# Tuning a minibinder against a DUF4399 domain-containing protein

The surface this binder covers is mostly loop: a proline-rich stretch with backbone groups available for hydrogen bonding, a neighboring patch around a methionine, and a few strand residues. It belongs to a DUF4399 domain-containing protein from Gammaproteobacteria.

Target sequence: MFKANSLLFASALMLSPLLQAAEHGSKTEAAEKAPQQAKLYIISPKDGEKVPQTFTVRFGLSGMGVAPAGVQRDNTGHHHLLIDVDDMPDLSKPLPATDKIIHFGGGQTETQVTLPPGKHTLQLVLGNYMHVPHENPIVSKKITVVVE

Starting 80-residue minibinder: DNENADGNENATDEEDEQRLRGILRDYLSARFLFLKMMRLAAAGGGKRKFYLEMALIFAQNMVLYIRRYIKVMKRMIRRQ

Predicted complex (target, then binder):
């Protein structure tokens, strides 16, 4: 009796990991779509706001979850902040880390930035666990702040 | 965590040590992803070129994080 139950239990365990691996492999190979209701936005500052040279940018996301880089999970991502970016990078590939493209791979939802006086643009892009934007890229409105 | 806040020449050693830890975390993440793409490319198959292209981007990210780490380290050394 115990031997027969152990064989059935072991068979179920072996099949389950193989099926999960196939499913994850398929999702990894296929382009990821974000839910249509997903929205990405800058909570603060507001478009046109005058800010000091060092100020806090607060990130919003609705319709999806925030997860750290390296955590593969459906309907999640993490924020990327674009500062004074005129030419968007290729959104079908991992977002590069540059002085103007800041990764928040720990799942942070706010940051301090320091910018010289003048007008600057801010925009968010959502990236998956590999820093790749979804197939239907989730991008915030670009705002302009006046740094004094 | 924000490298563009590097204008803080008056930052304390404790603040800059926290920055170094954040930069190191981001570097190690980029390194892990780079190595993963290189292993996938080495396994061959029809997506080899795609994995190498992704690996290049992760390598460029690693270089950025090394440069930022050195910048913060130089600032801390100047304060001592």
């Amino acid at each position: 009796m115990f031997k027969a139950n152990s064989l059935l239990f072991a068979s179920a365990l072996m099949l389950s990991p193989l099926l999960q691996a196939a499913e994850h492999g398929s999702k990894t190979e296929a382009a990821e779509k974000a839910p249509q209701q997903a929205k990405l936005y800058i909570i603060s500052p507001k478009d046109g706001e005058k800010v000091p040279q060092t100020f806090t940018v607060r990130f919003g996301l609705s319709g999806m979850g925030v997860a750290p880089a390296g955590v593969q999970r459906d309907n999640t991502g993490h924020h990327h902040l674009l500062i004074d970016v005129d030419d968007m990078p290729d959104l079908s590939k991992p977002l590069p880390a540059t002085d103007k493209i800041i990764h928040f791979g720990g799942g942070q939802t706010e940051t301090q930035v320091t910018l010289p006086p003048g007008k600057h643009t801010l925009q968010l892009v959502l990236g998956n666990y590999m820093h790749v934007p979804h197939e239907n890229p989730i991008v915030s409105k670009k705002i302009t702040v006046v740094v004094e | 965590d924000n490298e563009n806040a590097d204008g803080n020449e008056n930052a304390t050693d404790e603040e800059d040590e926290q920055r170094l830890r954040g930069i190191l975390r981001d570097y190690l993440s980029a390194r892990f992803l780079f190595l993963k793409m290189m292993r996938l490319a080495a396994a061959g198959g029809g997506k080899r070129k795609f994995y190498l292209e992704m690996a290049l981007i992760f390598a460029q990210n690693m270089v950025l994080y090394i440069r930022r780490y050195i910048k913060v380290m130089k600032r801390m050394i100047r304060r001592q």

Initially, binder helix 2 lies along target K93 to T98, while L33 on helix 1 meets target M130. All structures and binding outcomes here are computed, not measured. Each design is built on and compared with the baseline, meaning the best design so far.

## Design 1: D1Q/L64Q

The affinity prediction for D1Q/L64Q is no real departure from the baseline. On binder helix 2, L64 rests against target A97 and T98, whereas Q64 keeps A97 and hydrogen-bonds to D99. The binder shifts, Q1 also reaches D99, and further hydrogen bonds form, without a net benefit. Neither mutation is kept.

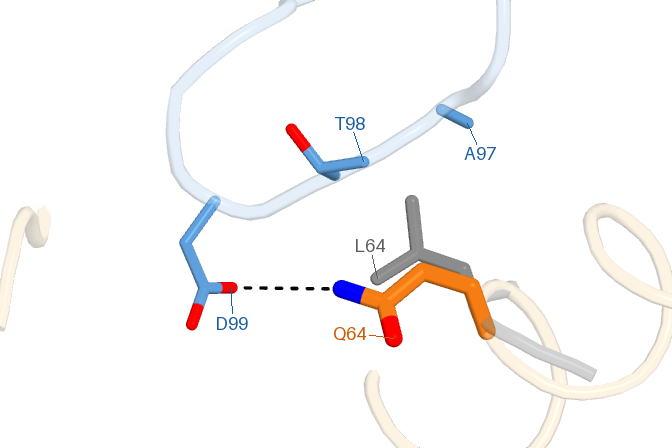
L64Q beside target A97, T98 and D99, with the old binder overlaid on the new pose (old side chain gray, new orange, target residues blue). Here and below, any dashes link polar atoms that lie close in one sampled model; the text follows the consensus of the predictions, so the two can differ.

## Design 2: L33I/I57V

Variant L33I/I57V is predicted to lower affinity and is dropped. In the baseline, binder L33 touches target M130, and I57 covers target K93 and P94. The variant cannot be placed reliably, so a poorer hydrophobic fit at either site is only a guess.

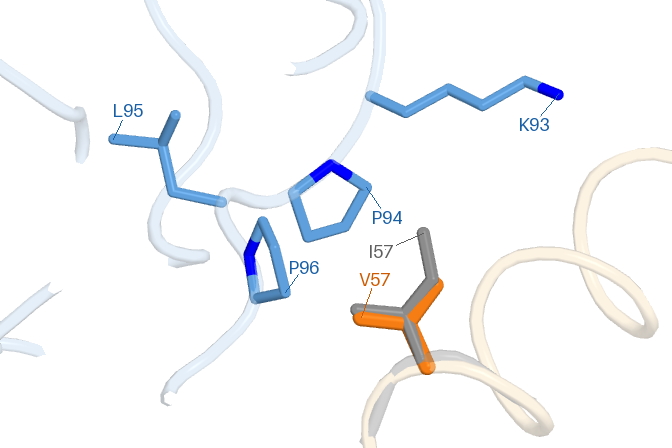
I57V near target K93 to P96, with the variant overlaid on the earlier pose.

## Design 3: F58M/L64V

If F58M/L64V is introduced, binding is expected to suffer. The pair removes an aromatic ring from target P94 and shortens the side chain facing target A97 and T98. With no trustworthy pose, the new contacts are unknown, and the starting design stays.

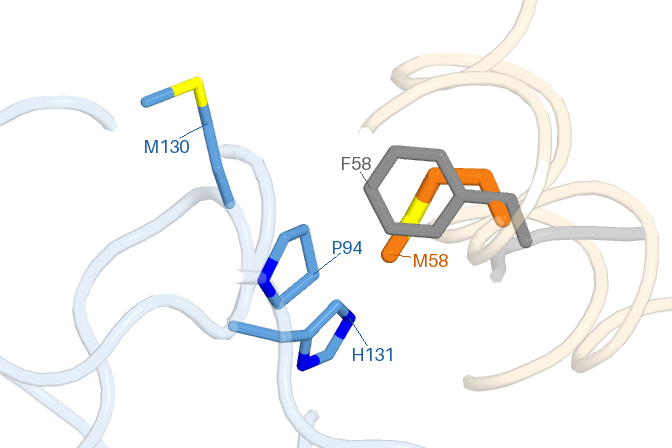
F58M with target P94, M130 and H131.

## Design 4: L64H

L64H greatly improves predicted affinity and becomes the baseline. Histidine retains leucine's contacts with target A97 and T98 and extends to D99. A flat, polar ring plausibly suits this partly polar loop better than an aliphatic group does. As the pose adjusts, binder N61 gains a hydrogen bond to the target L95 backbone, and binder N4 loses its bond to the D99 backbone.

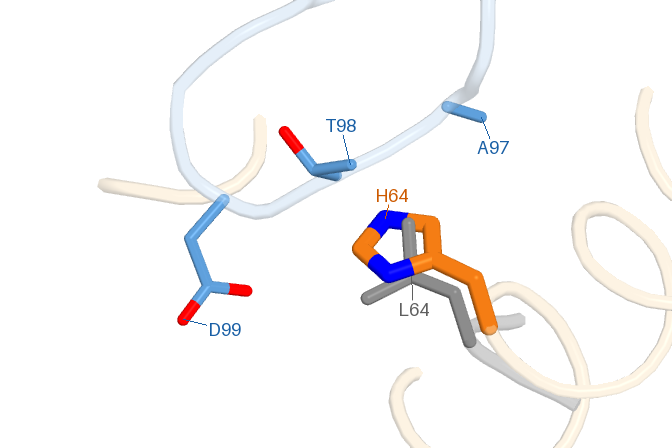
L64H with target A97, T98 and D99.

## Design 5: S29F

For S29F, the prediction is an improvement over the baseline. The serine on binder helix 1 only grazes target A69 and H131, while phenylalanine settles against A69, G70 and Y129, probably filling unused space. In the shifted pose, binder N4 picks up target I83 and V113, though N61 loses its bond to L95. S29F is carried forward with L64H.

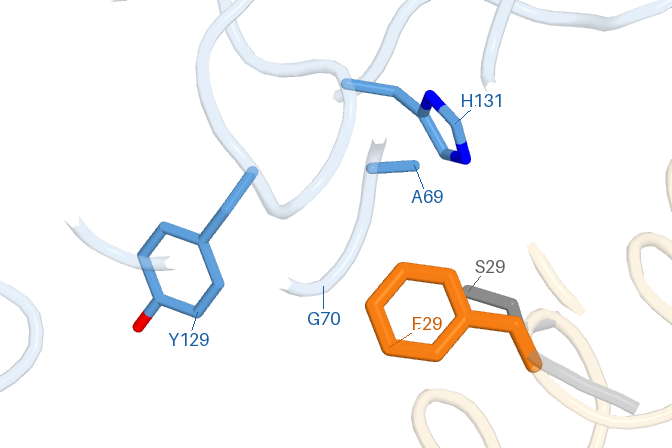
S29F among target A69, G70, Y129 and H131, with the old binder overlaid on the new pose.

## Design 6: H64T/Y69R

Variant H64T/Y69R is modelled as affinity-lowering and is not kept. Threonine hydrogen-bonds to the target A97 backbone but gives up histidine's contact with T98, whose backbone now bonds to binder R68. Binder position 69 has no lasting contact either way, so suspicion falls on H64T, although this pair cannot prove it.

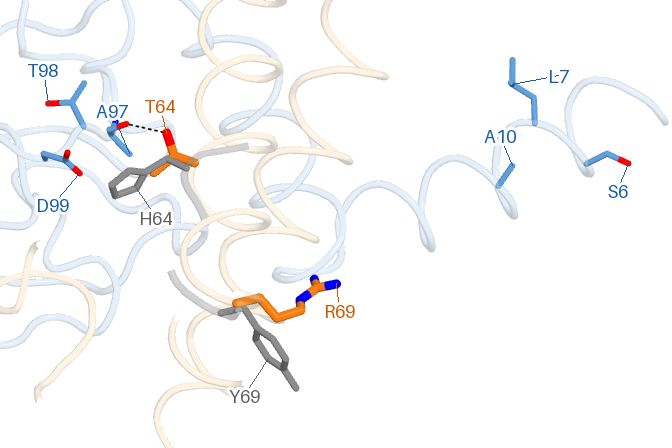
H64T/Y69R with target S6, L7, A10 and A97 to D99.

## Design 7: E17Y/N61Y

With E17Y/N61Y, the expected result is a large impairment. Binder position 17 stays off the interface. N61 sits against target P96 and A97 and bonds to the A97 backbone; tyrosine instead bonds to the L95 backbone and reaches H103 and H131. Its bulk may force the accompanying shift, which also rearranges the binder's N-terminal contacts. Both mutations are dropped.

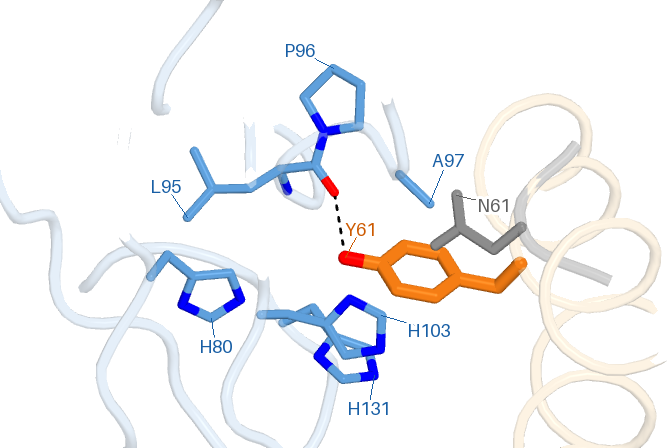
N61Y with target H80, L95 to A97, H103 and H131.

## Design 8: F58V

F58V weakens predicted affinity, so the baseline stands. Both side chains touch target P94 from helix 2, but valine probably covers less of it. Aromatic faces stack well against proline rings, which a small branched group cannot imitate.

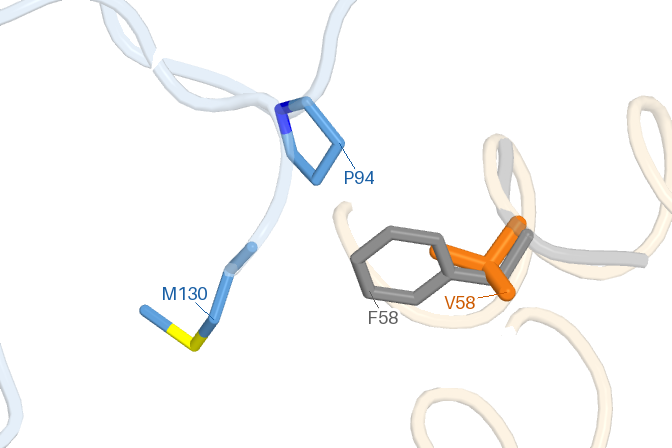
F58V with target P94 and M130.

## Design 9: D1E/E17Q

Computed affinity for D1E/E17Q is about level with the baseline. Although the pose moves, neither binder position holds a stable target contact before or after. The pair is not retained.

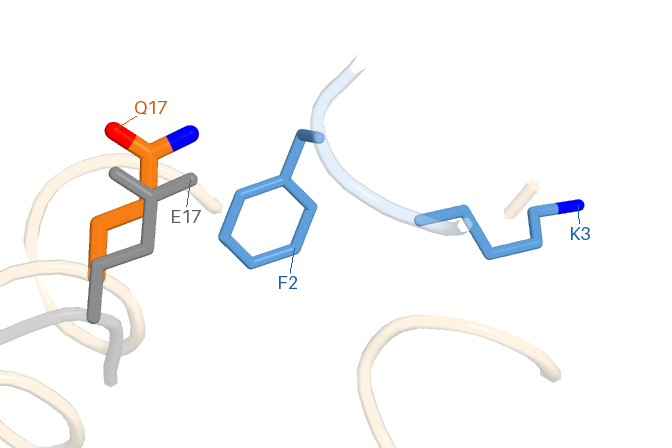
E17Q with target F2 and K3.

## Design 10: F29R

Variant F29R is predicted to reduce affinity. Where binder F29 lies snugly against target A69, G70 and Y129, arginine only brushes those residues and H131. Taken with serine, this suggests that the patch needs a broad nonpolar face as well as reach. F29 stays.

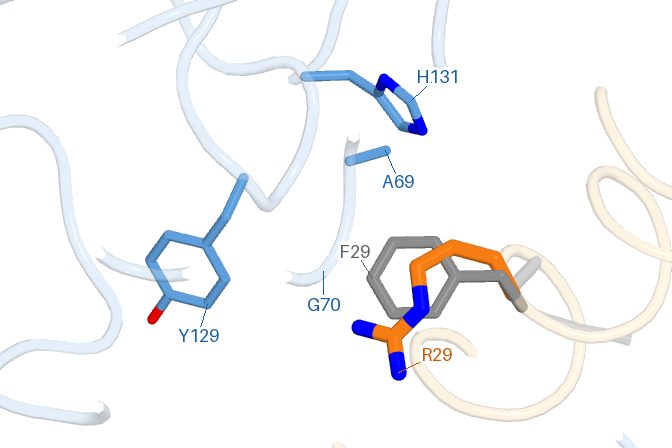
F29R among target A69, G70, Y129 and H131, with the old binder overlaid on the new pose.

## Design 11: N4L/I66L

If N4L/I66L goes in, essentially no change in binding is expected. In the binder's N-terminal loop, N4 touches target I83 and V113 and bonds to the T114 backbone. Leucine contacts I102 and V113, perhaps an even trade. Binder position 66 does not engage the target, and the baseline is unchanged.

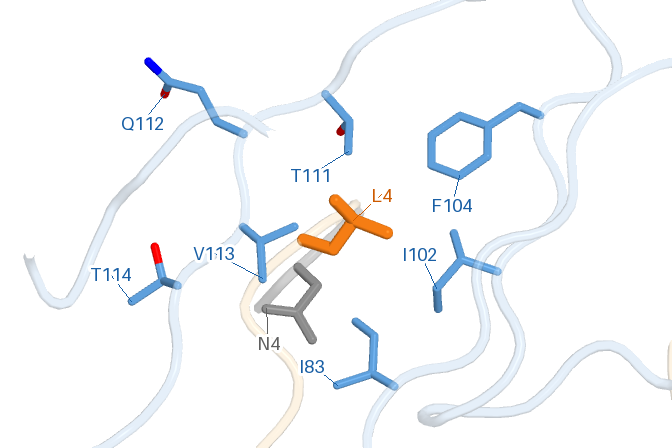
N4L with target residues including I83, I102, V113 and T114.

## Design 12: F50R/F58Y

F50R/F58Y improves modelled affinity, and both helix 2 mutations join the baseline. Binder position 50 swaps contact with target K93 for a hydrogen bond to the S92 backbone. Y58 keeps a ring against target P94 and adds a bond to the M130 backbone. Binder N61 also regains its bond to target L95 as the pose shifts. Either mutation, or both, could supply the gain.

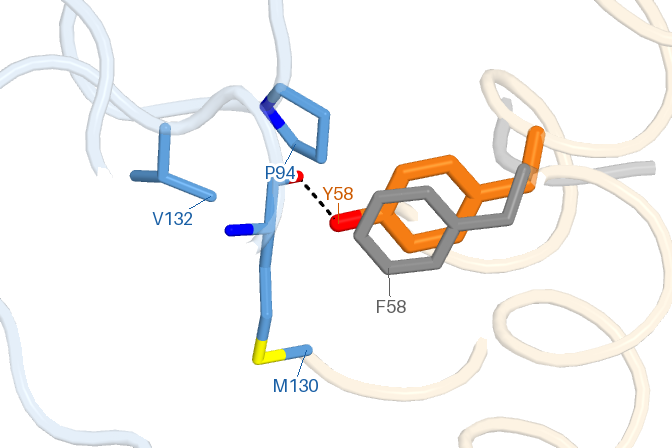
F58Y with target P94, M130 and V132.

## Design 13: L33K

The affinity prediction for L33K is a steep decline from the baseline. Lysine still touches target M130, as leucine does, but the binder moves and its F29 loses target G70. The likely cost is placing a charge in a hydrophobic contact, so L33 remains.

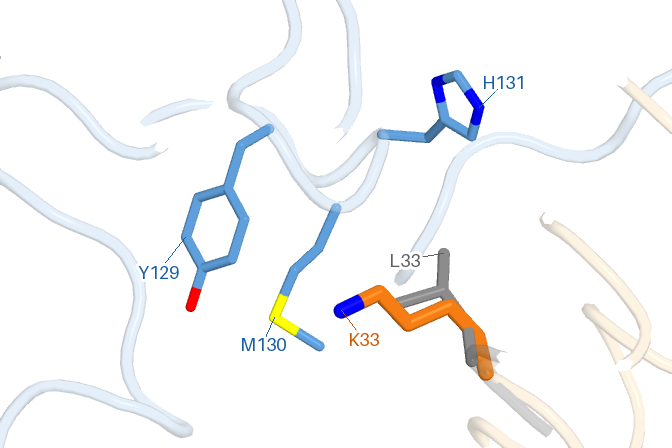
L33K with target Y129, M130 and H131.

## Design 14: N2A

Variant N2A is computed to be affinity-preserving. Binder N2 has no persistent partner, and alanine merely skims target I83, D99, T114 and L115. This loop position seems to contribute little, and the mutation is not adopted.

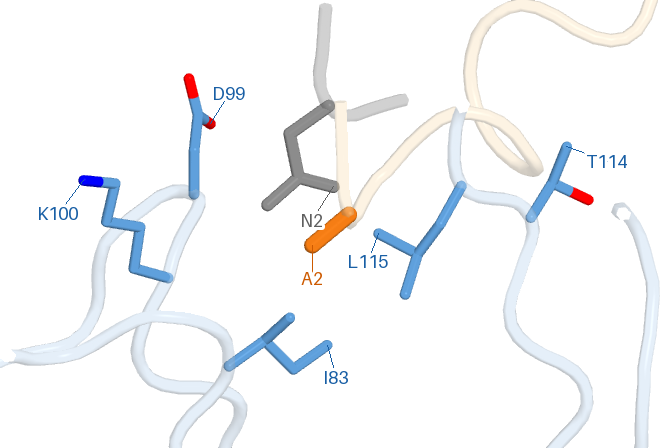
N2A with target I83, D99, K100, T114 and L115.

## Design 15: E53D/N61R

Introducing E53D/N61R is expected to impair binding. Binder D53 stays against target K93 and adds a salt bridge. R61 gains hydrogen bonds to target H80 and H131 but, like tyrosine, loses the one to the A97 backbone. That bond or asparagine's compact size may matter more than the additions, though neither mutation is tested alone. Both are discarded.

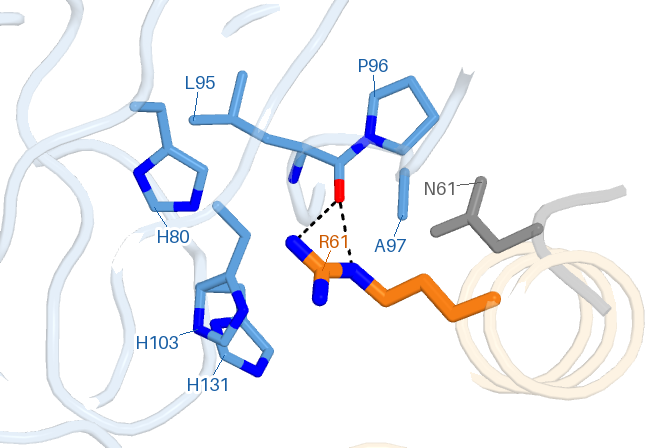
N61R with target H80, L95 to A97, H103 and H131.

## Design 16: E53I/H64E

E53I/H64E weakens predicted affinity and is left out. Binder I53 still meets target K93 but cannot complement its charge. E64 keeps only target A97, losing T98 and D99, possibly through repulsion by D99. Binder N61 also loses its L95 bond, and the blame cannot be apportioned.

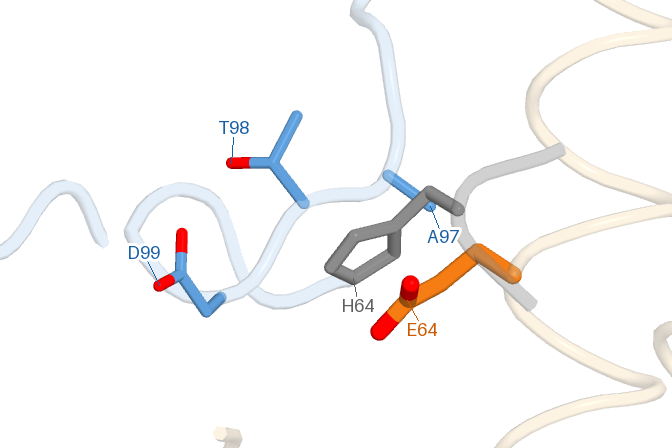
H64E with target A97, T98 and D99.

## Design 17: I57Y

For I57Y, computed affinity falls far below the baseline, which keeps I57. Both side chains contact target K93 and P94, so the contacts alone do not explain the drop. Tyrosine may simply be too large where helix 2 meets this loop.

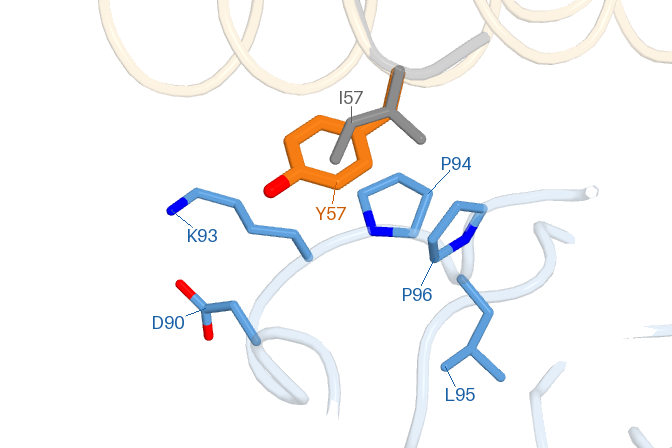
I57Y with target D90 and K93 to P96.

## Design 18: H64T

Variant H64T is predicted to be affinity-lowering and is not kept. Threonine again bonds to the target A97 backbone while losing histidine's contacts with T98 and D99. Without Y69R alongside, the decline belongs to this mutation, and the extra hydrogen bond apparently cannot replace the ring's wider coverage.

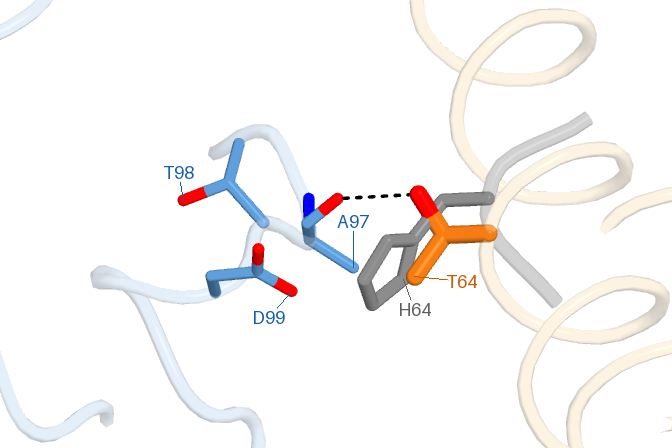
H64T with target A97, T98 and D99.

## What this target wants from a binder

The best design carries S29F/F50R/F58Y/L64H. It is predicted to bind far better than the start, with a confidently modelled interface.

Final sequence: DNENADGNENATDEEDEQRLRGILRDYLFARFLFLKMMRLAAAGGGKRKRYLEMALIYAQNMVHYIRRYIKVMKRMIRRQ

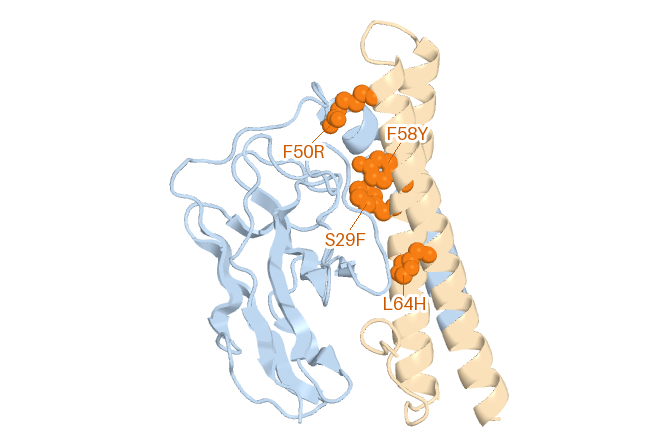
The final complex, with the target pale blue, the binder pale orange and side chains that differ from the start as orange spheres.

The predictions favor a helix 2 that closely follows the target loop from S92 to D99. That means compact, hydrophobic I57 against target K93 and P94, an aromatic ring at binder position 58 over P94, and small, polar N61 bonding to the target L95 and A97 backbones. Histidine at binder position 64, spanning target A97 to D99, gives the largest single predicted gain. Binder R50 and Y58 are favored as a pair, each bonding to target backbone.

On helix 1, the predictions favor nonpolar side chains: F29 against target A69 and G70, and L33, accompanied by M37, against target M130. Binder K47 forms a salt bridge with target E29, but its importance is untested. The mutations tried in the binder's N-terminal loop make little predicted difference.

The results argue against positive charge at binder positions 29 and 33, a bulky ring at 57, valine at 58 and threonine at 64. Paired mutations also cast doubt on large residues at 61 and an acid at 64. Extra hydrogen bonds appear in several lower-ranked designs, so they seem worth having only when the fit along the target loop is preserved.